Researcher: The target is the Rap-GAP domain of the Dictyostelium discoideum protein DDB_G0281809: LNMLDSVSERVQIKIPIIYVKKGDSTEDDIYNNVTSNTTQDYQDFIASLGWLVPISTHTGFLGDLDKKNLTHGQFTPYYATHSREMVFFVSTMMPNSDIANNSSQEHKKKLINKTNVSVIWFNGSIEVYEKTLLETFPHAIQIVITPLENDLFRLKTLRKATHSNRMKTGPVNDEIIISKHILANVIRLSVVNSNQSLLNLSSGDGKTQHIYTNRKKLISDI

The starting design is a 76-residue minibinder: MITLTEDERRRLGRRLLRQNRHFDGAFAPAADGAETPEQLVEWWVGYFEYLLRNGEGFSPELIRREIDAFLRAADQ

Here is the predicted structure of the unmutated complex.
């Protein structure tokens, strides 16, 4: 009898989800958003990312979420497979500080701004986001979701000007329009690939490959 | 594998061409050099075939629902 523990080391991924409503212009505006002032499409997206786990008792990966004092809330989305654990840092699910003179929500900023890849939900156009909001966050890669009509969503991966254009971020390597049916699946894969690409650059291997382009060629050879 | 009827291919090609023109060529298919309806369909099919093979949680049924939803939206 050979019983292997095939789940002994899983890749652990932290995924910030940030909601930006039309009219938000500062980081403070953005981190003050809570679930009650978000759209149903956004809430459906959050629900599709994985399953809610109680932060205080969850035995899987939680990154830097506060298990003791629950300063980031009581529940968070979590997604896991044989090979990966993903924990989502959903800014709208984190309670706002009730300190009357503190609108900065530092507990959210300290957690979310440590990651290299963020997912941005913006209730405006990608062009406006790229021109006016891209520099609001320090993330090297921002995967932006904008809702369109008819339950469609435009996705675009944005890279800050200070980062190499050699990064591979597919399947949302540039932009695509998809429906809500596959939105969470596409986002999870894009975050995985984006994090891997950043690791490759930090290791100095410098290898660059357009994942979507190579995959298009492979499919055409079938 | 993704299977499209001749009618679905034609409708998808028109939809993708219309979207590409609406976004002034910023849509990903144009960035990859796909310009005709037939090339746009090829790009689209290739993209989702890749997802089926490599993406966690993708299934032929899920992709079929995506195709149907995308085409229904185009009919408005």
């Amino acid at each position: 009898l050979n019983m292997l523990d095939s789940v002994s080391e899983r890749v652990q991924i932290k995924i910030p989800i940030i909601y930006v409503k039309k009219g938000d212009s500062t980081e403070d505006d953005i981190y003050n958003n809570v679930t009650s002032n978000t759209t149903q499409d956004y809430q459906d997206f959050i629900a599709s990312l994985g399953w809610l786990v109680p932060i205080s008792t969850h035995t899987g990966f939680l990154g830097d979420l506060d298990k003791k004092n629950l300063t980031h809330g009581q529940f968070t989305p979590y997604y896991a497979t044989h090979s990966r654990e993903m924990v989502f840092f959903v800014s709208t699910m984190m309670p706002n500080s009730d300190i009357a003179n503190n609108s900065s929500q530092e507990h959210k900023k300290k957690l979310i701004n440590k990651t290299n890849v963020s997912v941005i939900w913006f209730n405006g156009s990608i062009e406006v986001y790229e021109k006016t909001l891209l520099e609001t966050f320090p993330h090297a890669i921002q995967i932006v979701i904008t809702p369109l009509e008819n339950d469609l969503f435009r996705l675009k991966t944005l890279r800050k000007a200070t980062h190499s254009n050699r990064m591979k971020t597919g399947p949302v390597n540039d932009e695509i329009i998809i429906s809500k049916h596959i939105l969470a699946n596409v986002i999870r894969l894009s975050v995985v690939n984006s994090n891997q690409s950043l690791l490759n650059l930090s290791s100095g291997d410098g290898k660059t490959q357009h994942i979507y382009t190579n995959r298009k060629k492979l499919i055409s050879d079938i | 594998m993704i299977t499209l009827t001749e009618d679905e291919r034609r409708r998808l090609g028109r939809r993708l061409l219309r979207q590409n023109r609406h976004f002034d060529g910023a849509f990903a298919p144009a960035a990859d050099g796909a310009e005709t309806p037939e090339q746009l369909v090829e790009w689209w099919v290739g993209y989702f075939e890749y997802l089926l093979r490599n993406g966690e949680g993708f299934s032929p049924e899920l992709i079929r629902r995506e195709i149907d939803a995308f085409l229904r939206a185009a009919d408005q």

How does it sit?

Modeller: Every structure and outcome here is computed, and no binding has been measured. The binder's Q19, F23 and F27 lie against a target strand at I177. From binder helix 3, W43 and Y47 meet target I176 and Y212, while Y47 and L51 touch target P171. The following loop places E56, G57 and F58 at target N185. Helix 4 brings L62, R65 and E66 to the target's S179–I182 stretch, and F70 to its L152.

Researcher: Does W43→V in helix 3 hurt binding?

Modeller: No, predicted binding is essentially unchanged. The tryptophan rests on target I176 and Y212, whereas valine touches I219. Other binder contacts rearrange, with A26 reaching target E175 as Y47 and L51 leave target P171, so gains may offset losses. The start remains the running best.

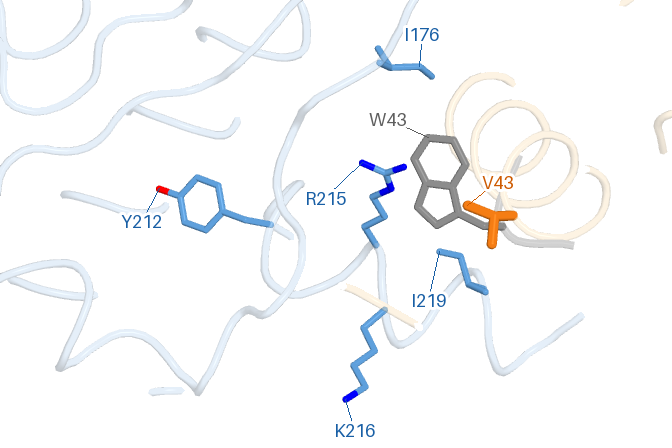
W43→V near target I176, Y212 and I219, with the old side chain gray, the new one orange and target residues blue. These views use one predicted model apiece and draw its polar contacts as dashes; the text follows the consensus of the predictions, so the two can differ.

Researcher: Say what E66→Q in helix 4 does to the interaction.

Modeller: It is predicted to loosen it greatly, and is dropped. Glutamate hydrogen-bonds to both the backbone and side chain of target S179 and leans on I182. With glutamine, the binder cannot be placed reliably. The two are similar in size, which suggests the charged carboxylate matters.

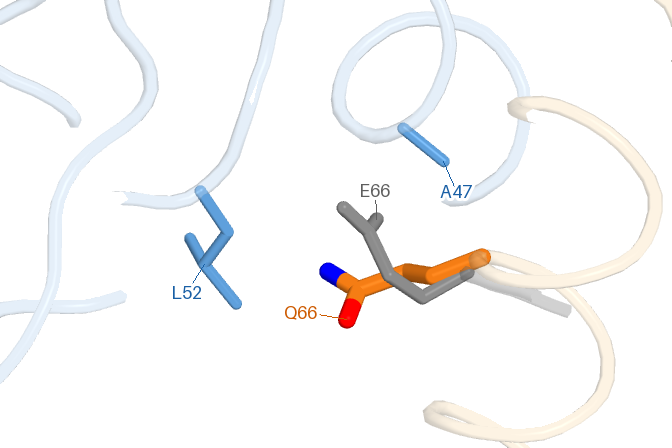
E66→Q with target A47 and L52, the old binder laid onto the new pose.

Researcher: Up, down or flat: binding after L62→E in the same helix?

Modeller: Far down, by prediction, so leucine stays. It nestles against target H181 and I182, while the glutamate variant has no dependable pose. Burying a charge against that isoleucine is probably costly.

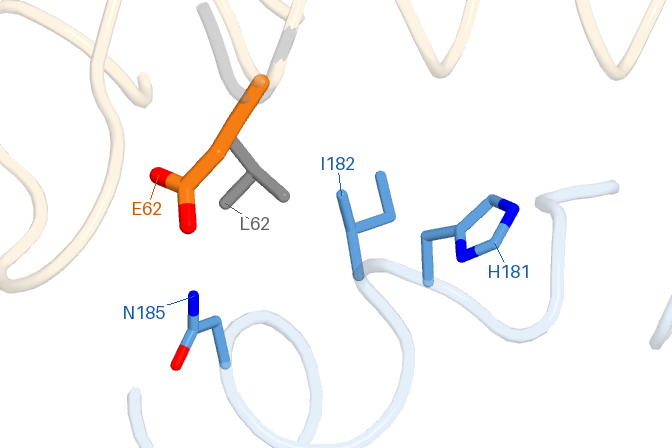
L62→E beside target H181, I182 and N185.

Researcher: Does R65→Y, a turn along, hurt binding?

Modeller: Yes, it hurts predicted binding, and is set aside. Arginine hydrogen-bonds to target H181, and with tyrosine the binder's placement is uncertain. A rigid ring may be unable to reproduce that long, flexible reach.

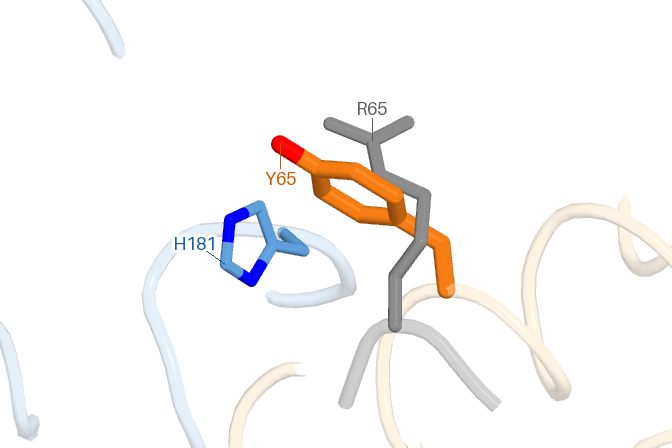
R65→Y beside target H181.

Researcher: What does L62→Q do to the interaction?

Modeller: It loosens the modelled interaction severely, and is discarded. Leucine's fit against target H181 and I182 gives way to no clear binding arrangement. Glutamine is neutral, so charge alone cannot explain this position's sensitivity; lost hydrophobic packing fits better.

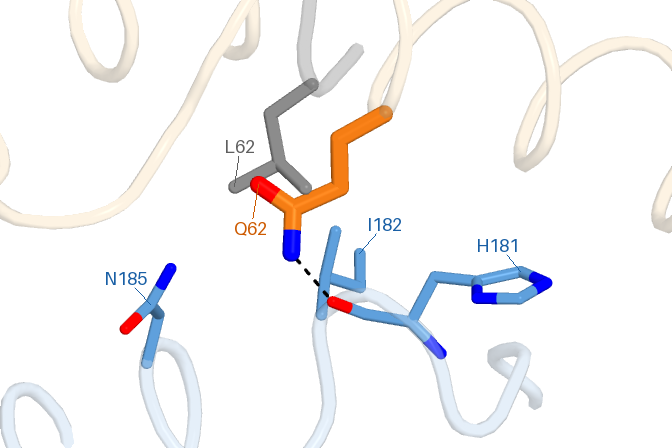
L62→Q beside target H181, I182 and N185.

Researcher: Is binding up, down or flat after E66→N?

Modeller: Sharply down in the prediction, so glutamate stays. No trustworthy pose remains. Asparagine is neutral like glutamine and shorter too, supporting the idea that the hydrogen bonds to target S179 need a strong acceptor within reach.

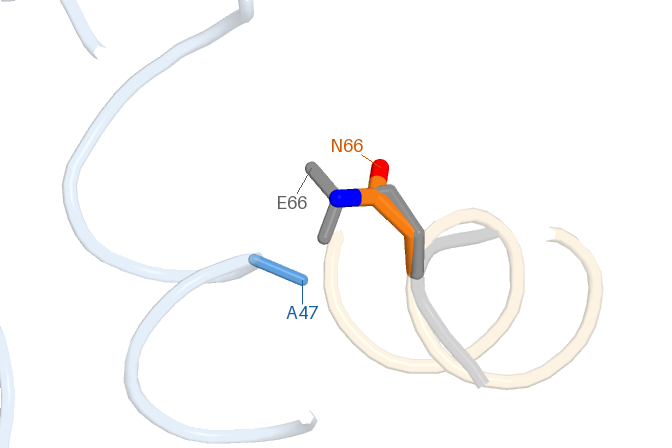
E66→N with target A47, the old binder laid onto the new pose.

Researcher: Does L62→S hurt binding?

Modeller: Yes, computed binding suffers badly, and the start is still the running best. The binder again lacks a convincing placement. Small, polar serine, like the larger polar replacements, presumably cannot cover target H181 and I182 as leucine does.

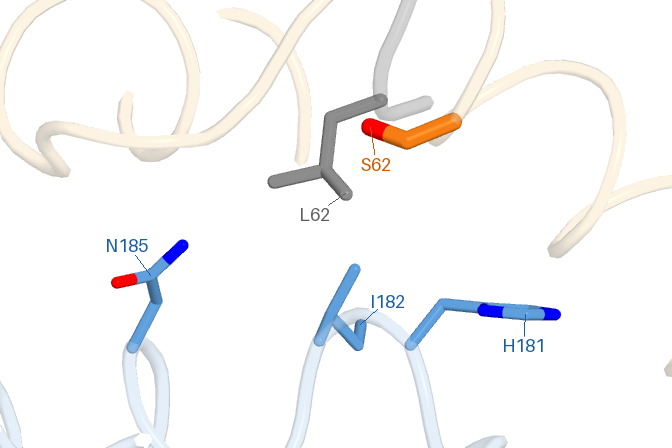
L62→S beside target H181, I182 and N185.

Researcher: Say what Y47→F in helix 3 does to the interaction.

Modeller: Nothing notable; the predicted interaction holds. Without its hydroxyl, the ring still lies on target P171 and I176, and trades Y212 for I178. The ring seems to be enough in this design, but with no gain, tyrosine stays.

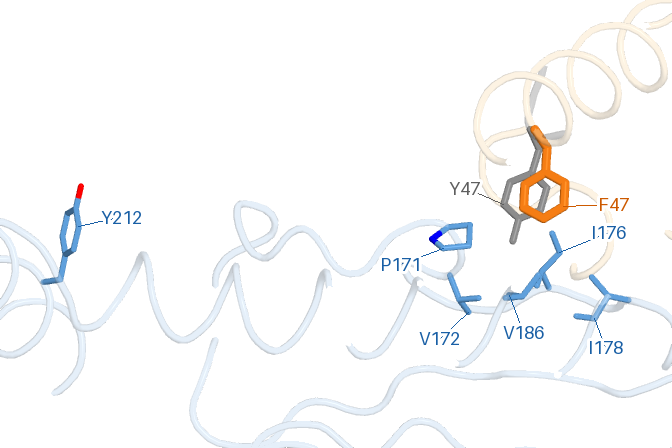
Y47→F among target P171, I176, I178 and Y212.

Researcher: Up, down or flat after G57→D, in the loop before helix 4?

Modeller: Up, by prediction, giving a new running best. Glycine offers only a backbone hydrogen bond to target N185. Aspartate keeps it, adds side-chain hydrogen bonds to target Y79 and N185, and forms a salt bridge with R188. A short acidic group appears well matched to this cluster of donors and positive charge.

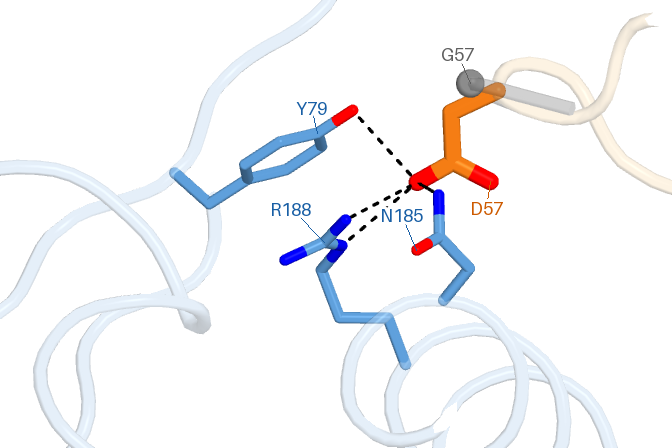
G57→D among target Y79, N185 and R188.

Researcher: With D57 in place, does the loop mutation D24→P hurt binding?

Modeller: No, expected binding is about the same, and it is not kept. Aspartate has no consistent target contact, and proline only grazes target E175. The pose shifts, with binder A26 gaining a backbone hydrogen bond to target I176 and binder F70 leaving target I177, for no net benefit.

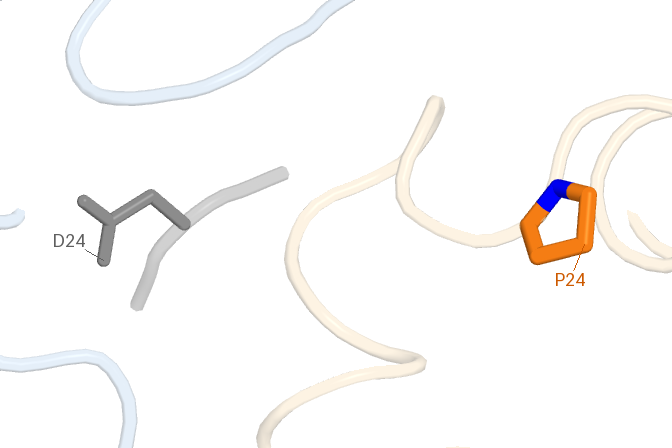
D24→P, the old binder laid onto the new pose, with no target residue near enough to draw.

Researcher: What does F23→N in helix 1 do to the interaction?

Modeller: It loosens the predicted interaction, so phenylalanine stays. In the running best, the ring only brushes target E175 and I177. Asparagine hydrogen-bonds to target R154, and further contacts appear elsewhere, so the contacts do not explain the decline.

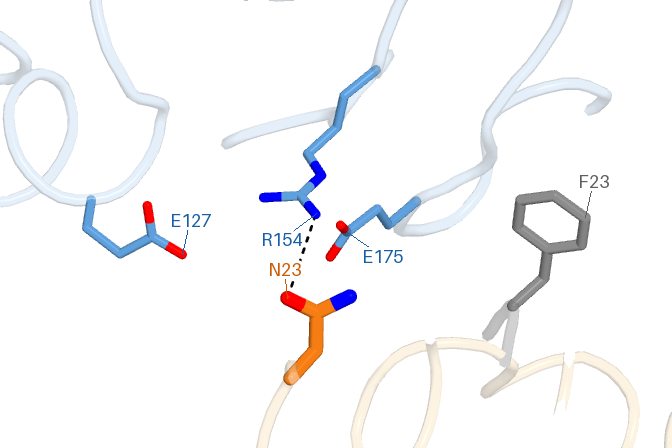
F23→N with target E127, R154 and E175, the old binder laid onto the new pose.

Researcher: Up, down or flat: binding after F70→Y in helix 4?

Modeller: Predicted binding goes up, and Y70 joins D57 in the running best. Either ring sits against target L152 and I177, and the added hydroxyl shows no new bond to the target. Binder F27 gains contact with target E175, but the cause of the improvement is unclear.

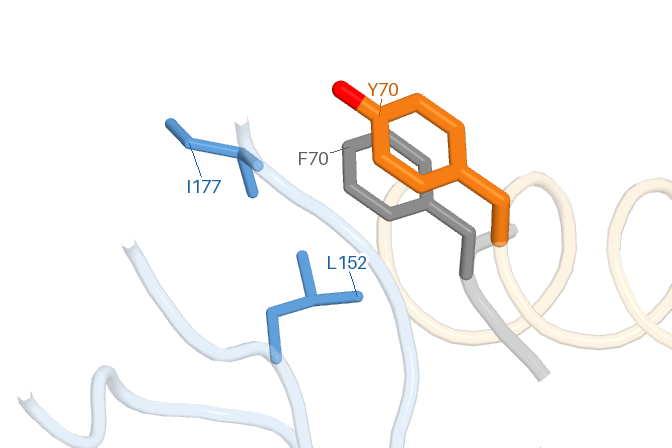
F70→Y beside target L152 and I177.

Researcher: Does R15→F in helix 1 hurt binding?

Modeller: No, it is predicted to help, and is carried forward. Arginine hardly reaches target L152, while phenylalanine settles against it, plausibly a better partner for a nonpolar leucine. Binder Y47 also gains a hydrogen bond to the backbone of target P171, though binder Y70 loses target I177.

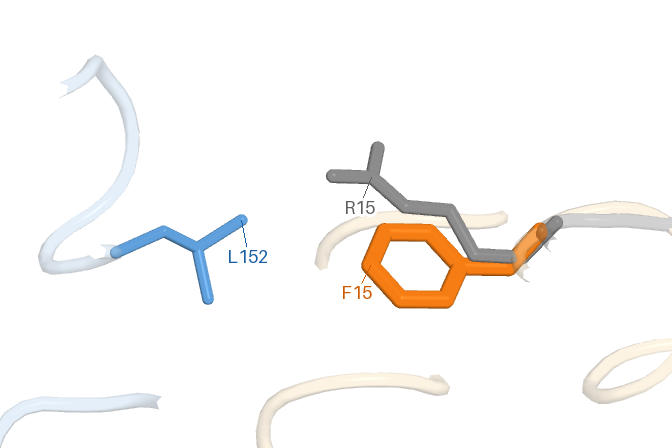
R15→F beside target L152.

Researcher: Say what Y50→W in helix 3 does to the interaction.

Modeller: Little; the modelled interaction holds, and the running best is unchanged. Tyrosine touches target P171 and hydrogen-bonds to N193. Tryptophan gives up that bond and spreads over target G170, P171 and L189, while binder E56 loses its hydrogen bonds to target T81 and S83. Broader packing may just balance the polar losses.

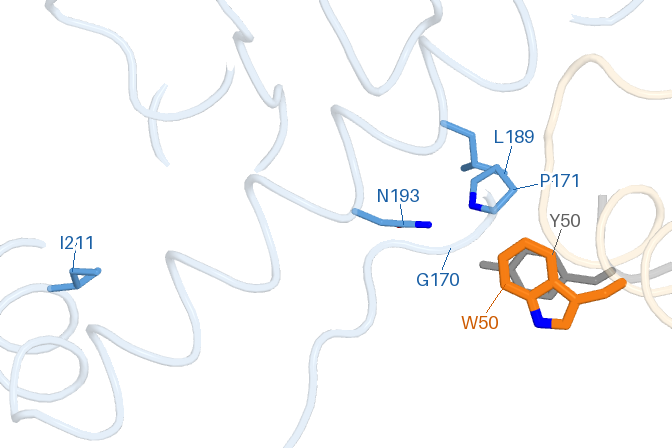
Y50→W among target G170, P171, L189 and N193.

Researcher: Up, down or flat after the neighbouring L51→W?

Modeller: Far down in the prediction, so it is dropped. Leucine touches target P171. Tryptophan reaches target I176, I182, V186 and L189, but the binder moves: its W43 leaves target I176, and its Y47 loses both packing and hydrogen bonding at target P171. The bulky ring probably displaces its neighbours.

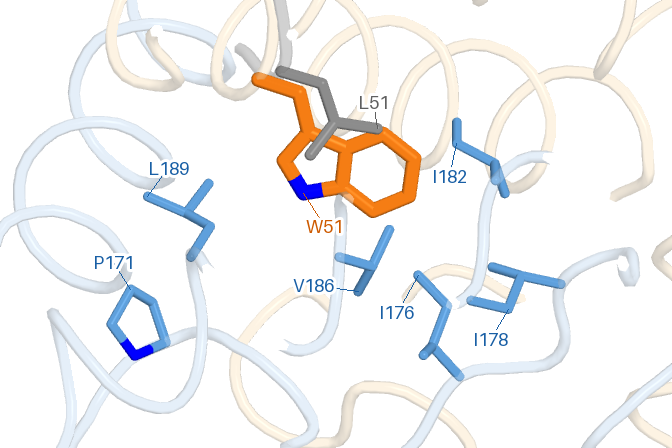
L51→W among target P171, I176, I182, V186 and L189.

Researcher: Does Y47→F hurt binding on the current running best?

Modeller: Yes, here it weakens predicted binding, and tyrosine stays. The ring keeps target P171 and I176 but loses the hydrogen bond to the P171 backbone, and binder D57 loses one to target N185. The starting design lacks that P171 bond, which may be why removing the hydroxyl costs nothing notable there.

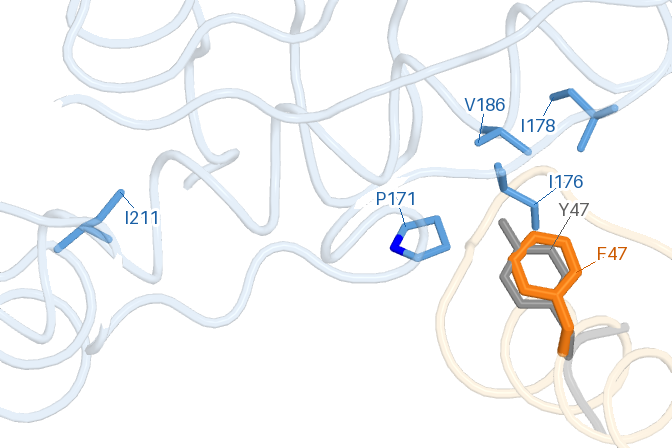
Y47→F among target P171, I176, I178 and V186.

Researcher: Which design is best overall?

Modeller: The one combining R15→F, G57→D and F70→Y, which has a confidently modelled interface and is predicted to bind far better than the start: MITLTEDERRRLGRFLLRQNRHFDGAFAPAADGAETPEQLVEWWVGYFEYLLRNGEDFSPELIRREIDAYLRAADQ

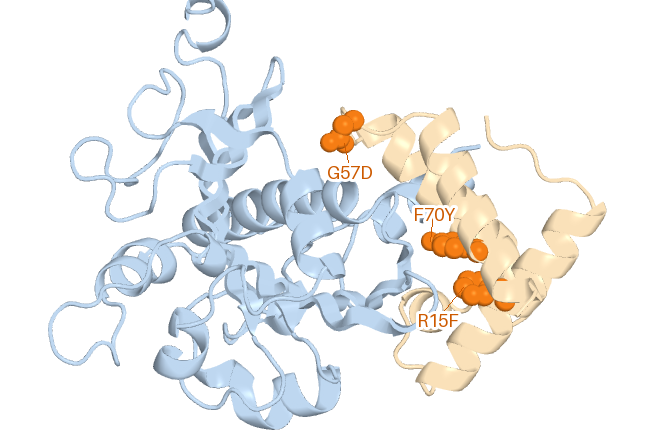
The whole final complex, target pale blue and binder pale orange, with side chains that differ from the start as orange spheres.

Researcher: What does this target want from a binder?

Modeller: The predictions favor a helix 4 anchored by hydrophobic L62 on target H181 and I182, acidic E66 at target S179, and R65 bonding to target H181. They favor aspartate at binder 57, facing target Y79, N185 and R188, and phenylalanine at 15, against target L152. At binder 47 they prefer tyrosine when its hydroxyl can reach the target's P171 backbone. Binder Y70 and F23 are also preferred, for less evident reasons.

Binder positions 24, 43 and 50 each tolerate the one replacement tried. The predictions argue against polar side chains at 62, neutral amides at 66, tyrosine at 65, and tryptophan's bulk at 51, where a wider reach appears to unseat the surrounding interface.